Shaping a minibinder against alpha-ribazole phosphatase

The starting design is a 91-residue minibinder that lays its second and third helices against its target, alpha-ribazole phosphatase from Nitrospinota. All structures and binding outcomes described here are computed, not measured.

Target sequence: MKGKPNCRILLFRHGETANSKEVCFNGHHDVELSERGKKQFLYWADILQKENLKAIYSSDLRRTRNSAQYIAYKHGLKPIAFPELRELSFGTWEGMSFAEVEAAYPGEMEERMQNITTFKADGGETYSQLKARVIPKFEEIVTLHSNDQIVMVCHGGVNRIILAHLLGIPIDRIFRIHQDYAALNIIQYYDKGPVVEFIGNSELYPSQKDKIKTTIQ

Starting binder sequence: HDDDDDSEELMVELEELEKQVEEALEEVEKDSDDDDGDDKDGKNMEEALKFFLRILKRLKKKFDDNGGFSDSDLNMFFQMFEMFLEILEGL

Computed backbone of the complex, before any changes:
Amino acid sequence: MKGKPNCRILLFRHGETANSKEVCFNGHHDVELSERGKKQFLYWADILQKENLKAIYSSDLRRTRNSAQYIAYKHGLKPIAFPELRELSFGTWEGMSFAEVEAAYPGEMEERMQNITTFKADGGETYSQLKARVIPKFEEIVTLHSNDQIVMVCHGGVNRIILAHLLGIPIDRIFRIHQDYAALNIIQYYDKGPVVEFIGNSELYPSQKDKIKTTIQ
Amino acid sequence: HDDDDDSEELMVELEELEKQVEEALEEVEKDSDDDDGDDKDGKNMEEALKFFLRILKRLKKKFDDNGGFSDSDLNMFFQMFEMFLEILEGL
Repeated sequence: MKGKPNCRILLFRHGETANSKEVCFNGHHDVELSERGKKQFLYWADILQKENLKAIYSSDLRRTRNSAQYIAYKHGLKPIAFPELRELSFGTWEGMSFAEVEAAYPGEMEERMQNITTFKADGGETYSQLKARVIPKFEEIVTLHSNDQIVMVCHGGVNRIILAHLLGIPIDRIFRIHQDYAALNIIQYYDKGPVVEFIGNSELYPSQKDKIKTTIQ
Repeated sequence: HDDDDDSEELMVELEELEKQVEEALEEVEKDSDDDDGDDKDGKNMEEALKFFLRILKRLKKKFDDNGGFSDSDLNMFFQMFEMFLEILEGL
């Protein structure tokens, strides 16, 4: 059993978006990082600059790809982007704020909250459909990386699906996993399977707590 | 222990959150007139906070009617709590 390859994954949520205060349903709508989001990943780039990173992955949306690019520059890498890693599609809600959805589609937001696994806006996805595209791509990436350390920069829903899958958490409980902007999660694959070593709510960029830094060393 | 003890503690947390949401809503309603014209951020925040109050009141009624919360009720609470935290960080 010893000597089998393993993979260490630094799994991030992208940085803060320019529209974060609007509580918008971004999904596949290709929003930009805020200035704070950029600073969050400049900080992570500095923290990780001496790490040995084999590859860096993201979705093909700007908020994940640009977040990943800050880290990738320090390592002479380019992010490898996959559409399978995109956030949940919100269909007709995409690009809309909370108030706009409530005005245009009264009752749908409450229906979603009551039926999180089966609800989808027209043209969108359920979380089961998200899982069906994310998990095979995640596992494919892991199989490419024996004894490697890699970075993946994804989305809040995507990270919850990955973490819930690895921990055996039912899909209707994924929101019990908190994922701040620029949060770091650490997954270590061993011969017997993965261990989620860290589920982060890092305050690494704000001027506050820094206790999480010990898990990266 | 069973879920009944945890449900009573959660009800206390729900009532405290409700007070925080009500206070936040009062603040947003006072500030909505400072930015004349197109204050989409203030209206969006106000509508989100009103929605959270409706859901909180329904959860409290379900607790009163059923003597506890289902897994579906708890999942709804945690989804809403995360959105509320994002709103509070924006204030």

On the binder's second helix, Asn44 hydrogen-bonds to target Ser97 and nearby backbone, Phe51 rests among target Phe98, Met109, Glu110 and Met113, and Arg58 pairs with that same glutamate. The third helix runs past target Met113 and Arg176, with binder Glu82 and Glu86 forming salt bridges to target Arg160 and Arg13. Each variant is made from the template, the best design so far, which at first is the starting design.

What does Asn44Gln/Ala48Gly/Asp71Ser do to the binder? Predicted affinity is far lower, and the variant cannot be placed reliably on the target. The mutations put at risk the hydrogen bonds of Asn44, the contact of Ala48 with target Phe98, and the salt bridge from Asp71 to target Arg173. Glycine also tends to weaken helices, so several causes are plausible.

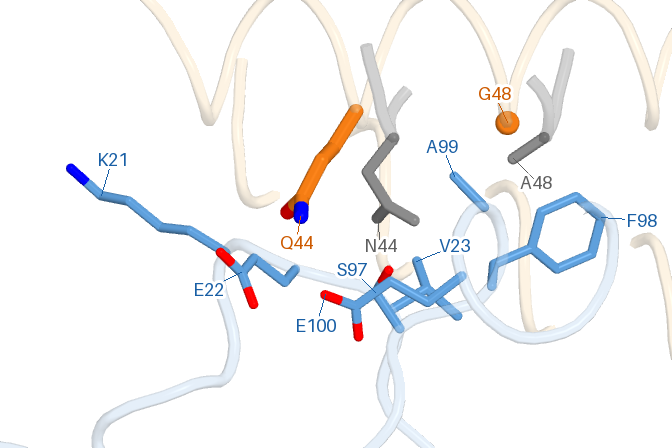
Asn44Gln and Ala48Gly near target Glu22, Ser97, Phe98 and Ala99, with old side chains gray, new ones orange and target residues blue. Dashes in these pictures mark polar contacts in a single prediction; the text counts only contacts that most of the models share.

How does Phe51Glu/Glu82Ala fare? It has much lower predicted affinity, with no dependable binding arrangement. A charge replaces the ring facing target Phe98 and Met113, while alanine cannot keep the bonds to target Arg160 and His178. Either change could be responsible.

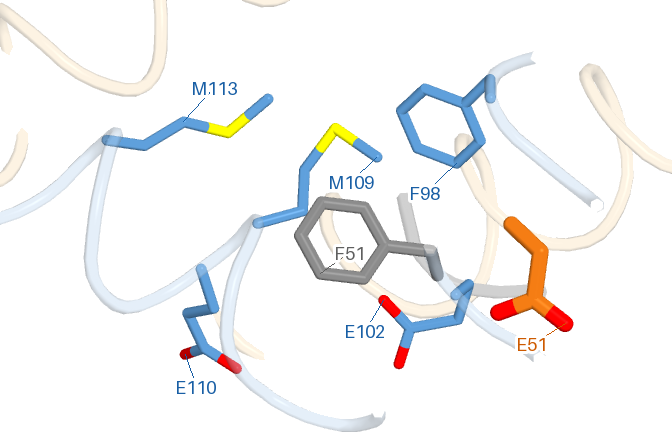
Phe51Glu beside target Phe98, Met109, Glu110 and Met113.

What about Phe51Leu/Glu86Tyr? Again predicted affinity is far lower, and the binder's position is uncertain. Leucine is hydrophobic but may cover the patch around target Phe98 less well than a ring. Tyrosine, however, also adds bulk and gives up the salt bridge to target Arg13, so the blame cannot be assigned.

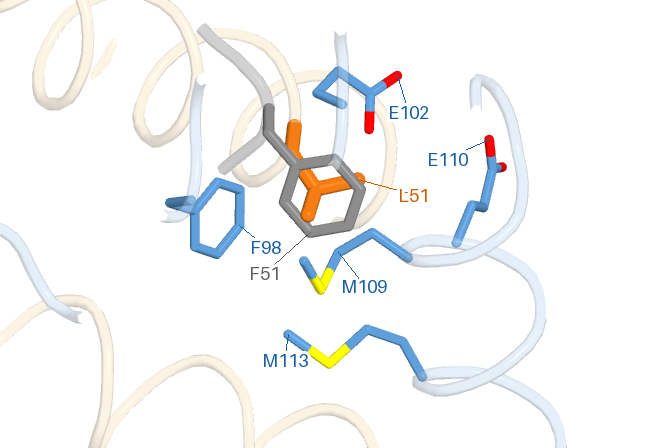
Phe51Leu with target Phe98, Met109 and Met113.

What follows from Ser72Thr/Glu89Lys? Predicted affinity is higher, and this variant becomes the template. Binder Glu89 sits near the like charge of target Asp180, whereas lysine forms a salt bridge with it. Position 72 only grazes target Gln114 before and after, so turning repulsion into attraction is the likelier explanation. Binder Asn75 also gains a hydrogen bond to target Arg176.

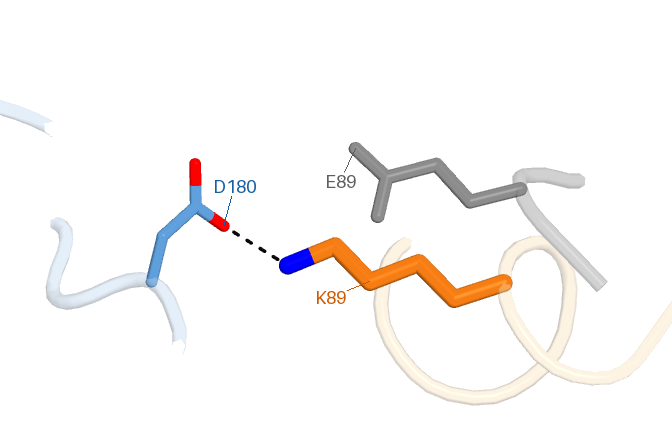
Glu89Lys next to target Asp180.

How does Glu47Val/Phe78Tyr compare with this template? Its predicted affinity is higher, so both mutations are carried forward. Where glutamate touches target Ala99, valine also meets target Phe98 and Glu102. Tyrosine stays against target Arg176 and reaches Phe175 as well. Broader packing on either helix could account for the gain.

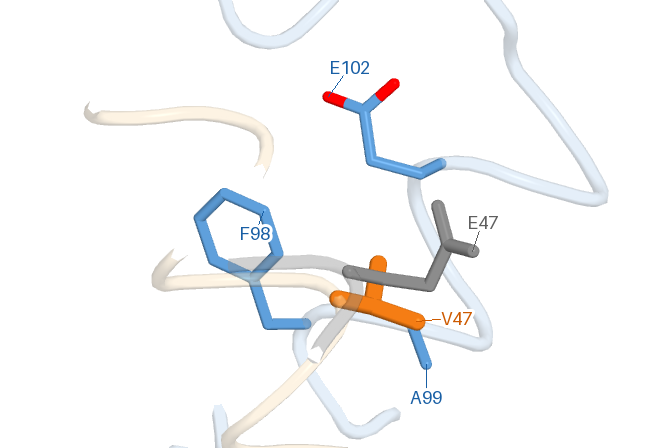
Glu47Val beside target Phe98, Ala99 and Glu102.

What happens with Tyr78Leu/Met80Asn? The result is far lower predicted affinity. Leucine keeps the contact with target Arg176 but loses Phe175, and asparagine lies against target Met113 as methionine does. These modest shifts hardly explain so large a drop. A polar side chain in a greasy setting at binder position 80, or the missing ring at 78, may cost more than the contacts suggest.

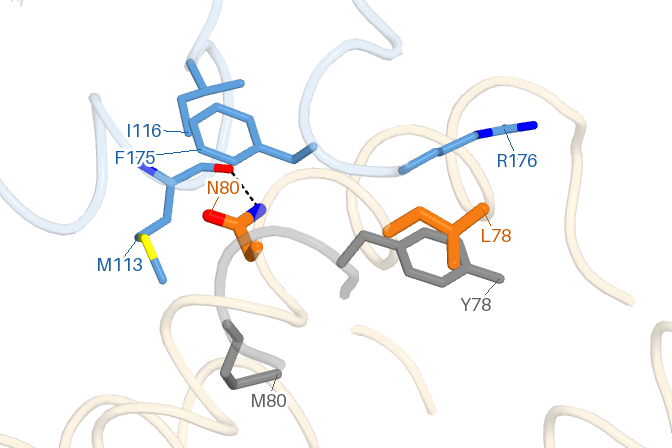
Tyr78Leu and Met80Asn with target Met113, Ile116, Phe175 and Arg176.

What is the effect of Asp41Glu/Glu86Leu? Predicted affinity is about the same, and the template stays. Binder position 41 leaves the like charge of target Glu22 to rest on target Lys21. Leucine trades the salt bridge with target Arg13 for packing against target Val23 and Tyr181, which suggests that this bridge is replaceable.

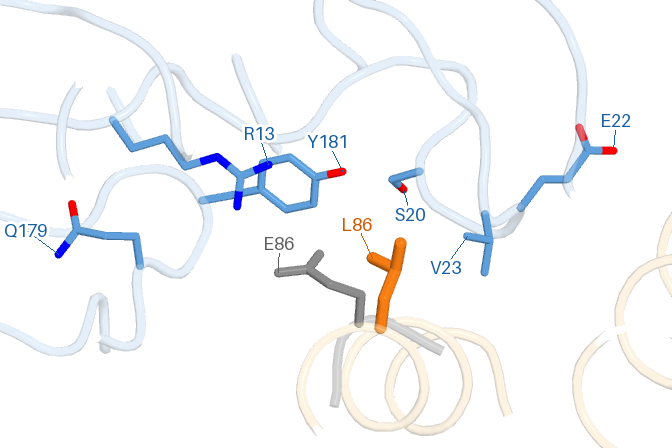
Glu86Leu among target Arg13, Val23 and Tyr181.

Where does Asn44Gly/Phe51Ser/Arg58Tyr lead? It gives much lower predicted affinity and no trustworthy model of the complex. The second helix gives up its hydrogen-bonding side chain at target Ser97, its ring against target Phe98 and its salt bridge to target Glu110 all at once, so their separate costs are unknown.

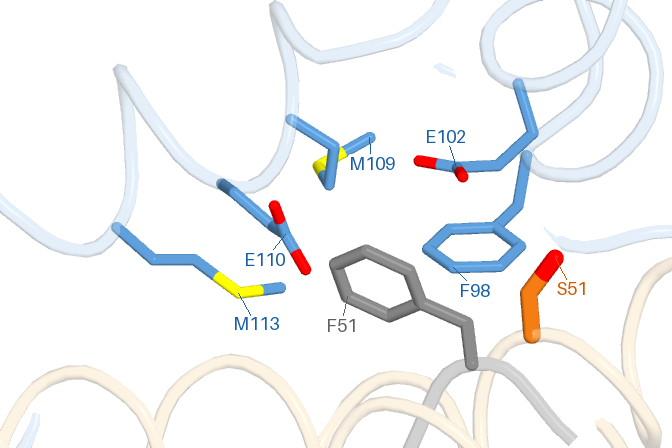
Phe51Ser near target Phe98, Met109, Glu110 and Met113.

How does the binder respond to Ala48Met/Thr72Lys/Glu82Asp? Predicted affinity is essentially unchanged, and the mutations are not kept. Methionine adds target Val23 to the existing contact with Phe98, while lysine only brushes target Gln114, on which threonine rests. Aspartate preserves the salt bridge to target Arg160 and the hydrogen bond to His178, so a shorter acid seems adequate here.

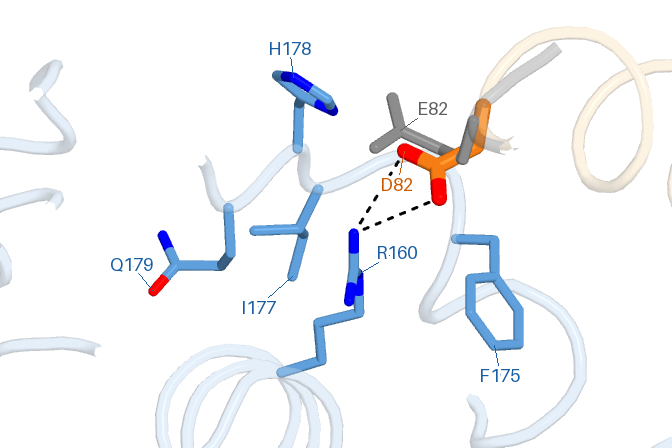
Glu82Asp with target Arg160, Phe175 and His178.

What does Asn44Leu/Arg58Met/Leu74Met bring? Predicted affinity is lower. Leucine lies against target Glu22 and Ala99 but cannot reproduce asparagine's hydrogen bonds, and binder Met58 loses the salt bridge to target Glu110. Position 74 scarcely reaches target Arg176 in either form, so the lost polar bonds are the more probable cause.

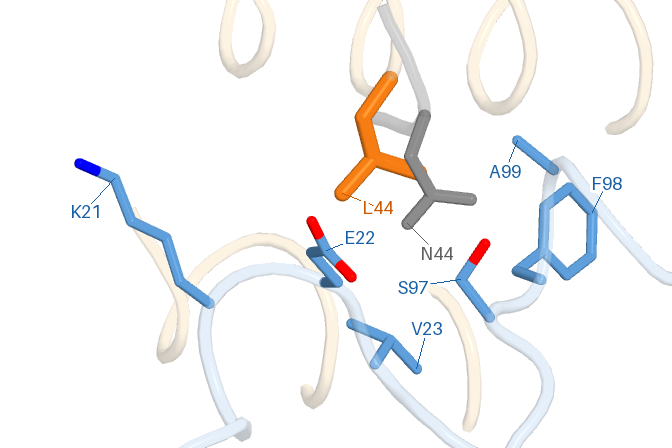
Asn44Leu near target Glu22, Ser97, Phe98 and Ala99.

And Asn44Tyr/Ala48Tyr? This pair also comes out lower in predicted affinity. Binder Tyr48 stays on target Phe98 and adds a hydrogen bond to the backbone of target Val23. Binder Tyr44, though, forfeits the bonds to target Ser97 and the backbone of Phe98 and Ala99. As with leucine, packing seems a poor substitute for a small amide that can both donate and accept hydrogen bonds.

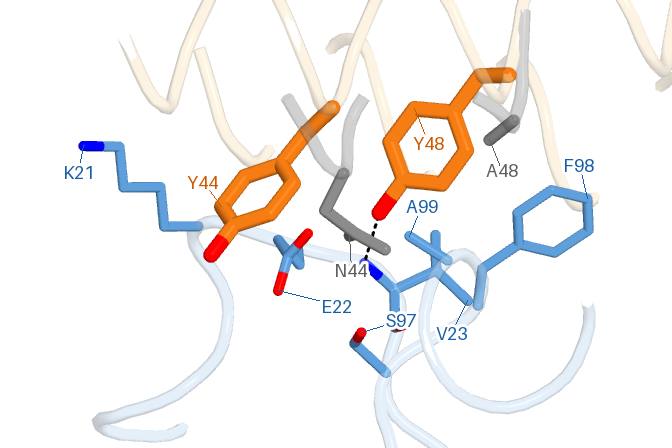
Asn44Tyr and Ala48Tyr beside target Glu22, Val23, Phe98 and Ala99.

What does Phe51Asn/Glu82Tyr yield? Predicted affinity is far lower, with no reliable placement on the target. A small polar side chain replaces the ring against target Phe98, Met109 and Met113, and tyrosine lacks the charge to pair with target Arg160. Every variant that replaces binder Phe51 fares this poorly, which points to that ring, although none changes it alone.

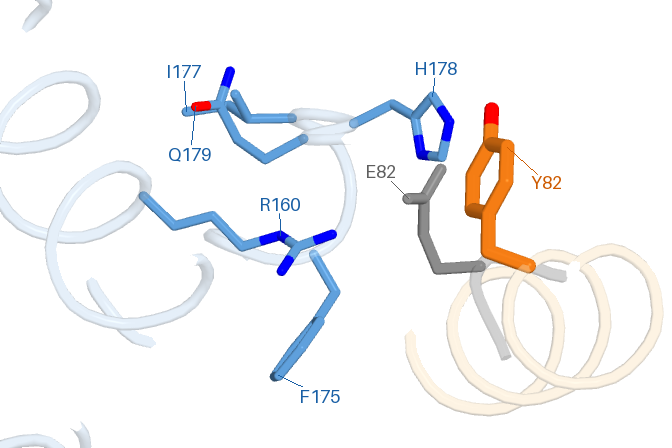
Glu82Tyr near target Arg160, Phe175 and His178.

What comes of Asp41Ile/Ala48Met/Leu85Arg? Higher predicted affinity makes this the new template. Isoleucine removes a negative charge near target Glu22, methionine spans target Val23 and Phe98 where alanine meets only the latter, and arginine rests on target His178 as leucine does. Met48 also appears in an earlier variant with no net gain, so it cannot simply be given the credit.

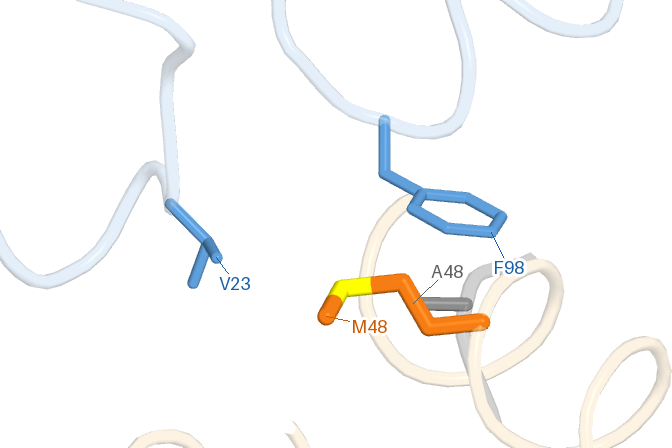
Ala48Met with target Val23 and Phe98.

How does Glu15Lys/Lys89Ala turn out? Predicted affinity holds roughly level, leaving the template in place. Binder position 15, on the first helix, has no lasting contact with the target either way. Alanine loses the salt bridge to target Asp180 at little apparent cost, hinting that the earlier gain with Lys89 owes more to removing an acid than to adding a base.

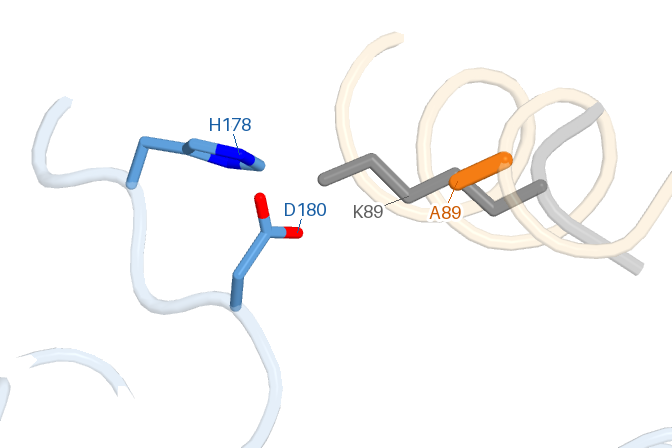
Lys89Ala near target His178 and Asp180.

What results from Glu82Asp/Glu86Gly? There is little change in predicted affinity, and the template is retained. Aspartate again holds on to target Arg160 and His178. Glycine abandons target Arg13 and makes no steady contact in its place, further evidence that this salt bridge contributes little.

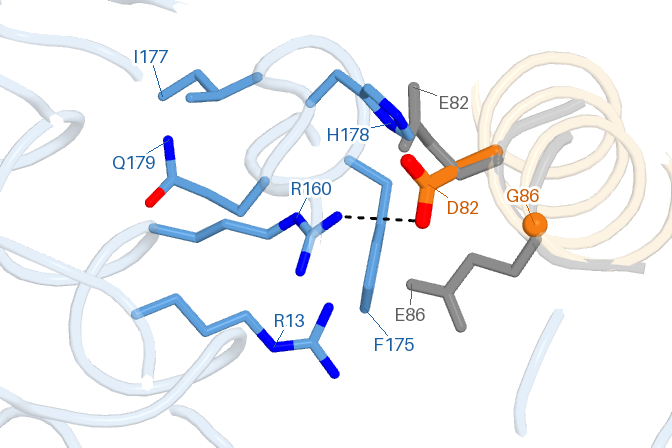
Glu82Asp and Glu86Gly with target Arg13, Arg160 and His178.

How does Asn75Asp/Lys89Glu compare? Its predicted affinity is lower, and neither mutation is kept. Aspartate forms a salt bridge with target Arg176 but exchanges asparagine's hydrogen bonds to target Asp172 for a meeting of like charges. Glutamate likewise faces target Asp180, with which lysine pairs. Repulsion at either site could explain the loss.

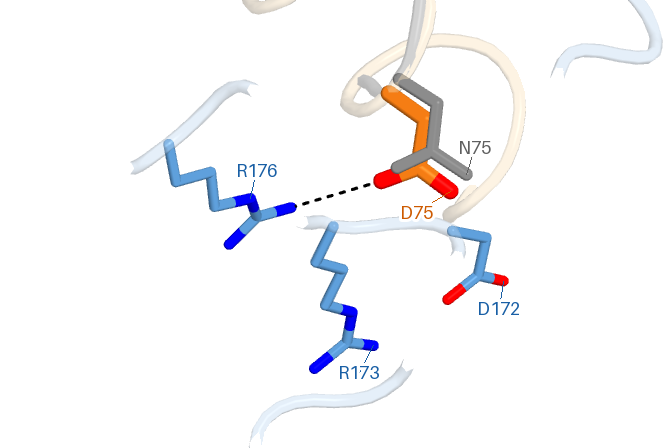
Asn75Asp beside target Asp172, Arg173 and Arg176.

The best design overall carries Asp41Ile/Glu47Val/Ala48Met/Ser72Thr/Phe78Tyr/Leu85Arg/Glu89Lys. Its predicted affinity is far higher than that of the starting design, and its interface is modelled with confidence.

Final binder sequence: HDDDDDSEELMVELEELEKQVEEALEEVEKDSDDDDGDDKIGKNMEVMLKFFLRILKRLKKKFDDNGGFSDTDLNMFYQMFEMFREILKGL

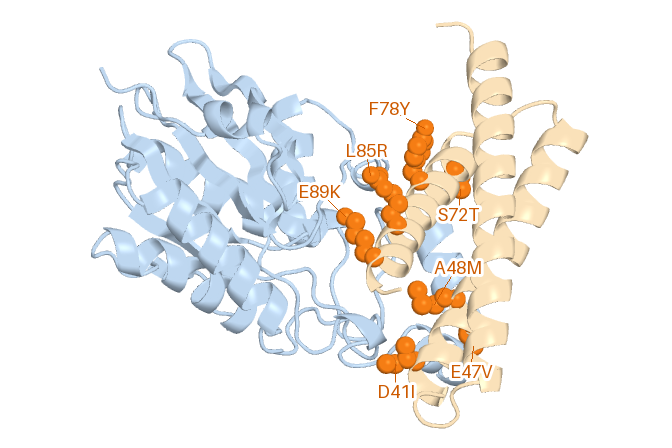
The whole final complex, with the target pale blue, the binder pale orange and the side chains that differ from the start as orange spheres.

On the binder's second helix, the predictions favor phenylalanine at 51 against target Phe98, Met109 and Met113, and asparagine at 44 to hydrogen-bond around target Ser97. Hydrophobic side chains at binder positions 47 and 48 extend the packing, while Arg58 pairs with target Glu110. On the third helix they favor an acid of either length at 82 for target Arg160 and His178, a neutral amide at 75 beside target Asp172, and an aromatic ring at 78 together with methionine at 80. Binder position 86 appears able to do without its charge.

The changes to avoid, by these predictions, are replacing binder Phe51 or Asn44, removing the acid at 82, and placing acids opposite target Asp172 and Asp180. Because every variant combines mutations, each of these preferences remains an inference.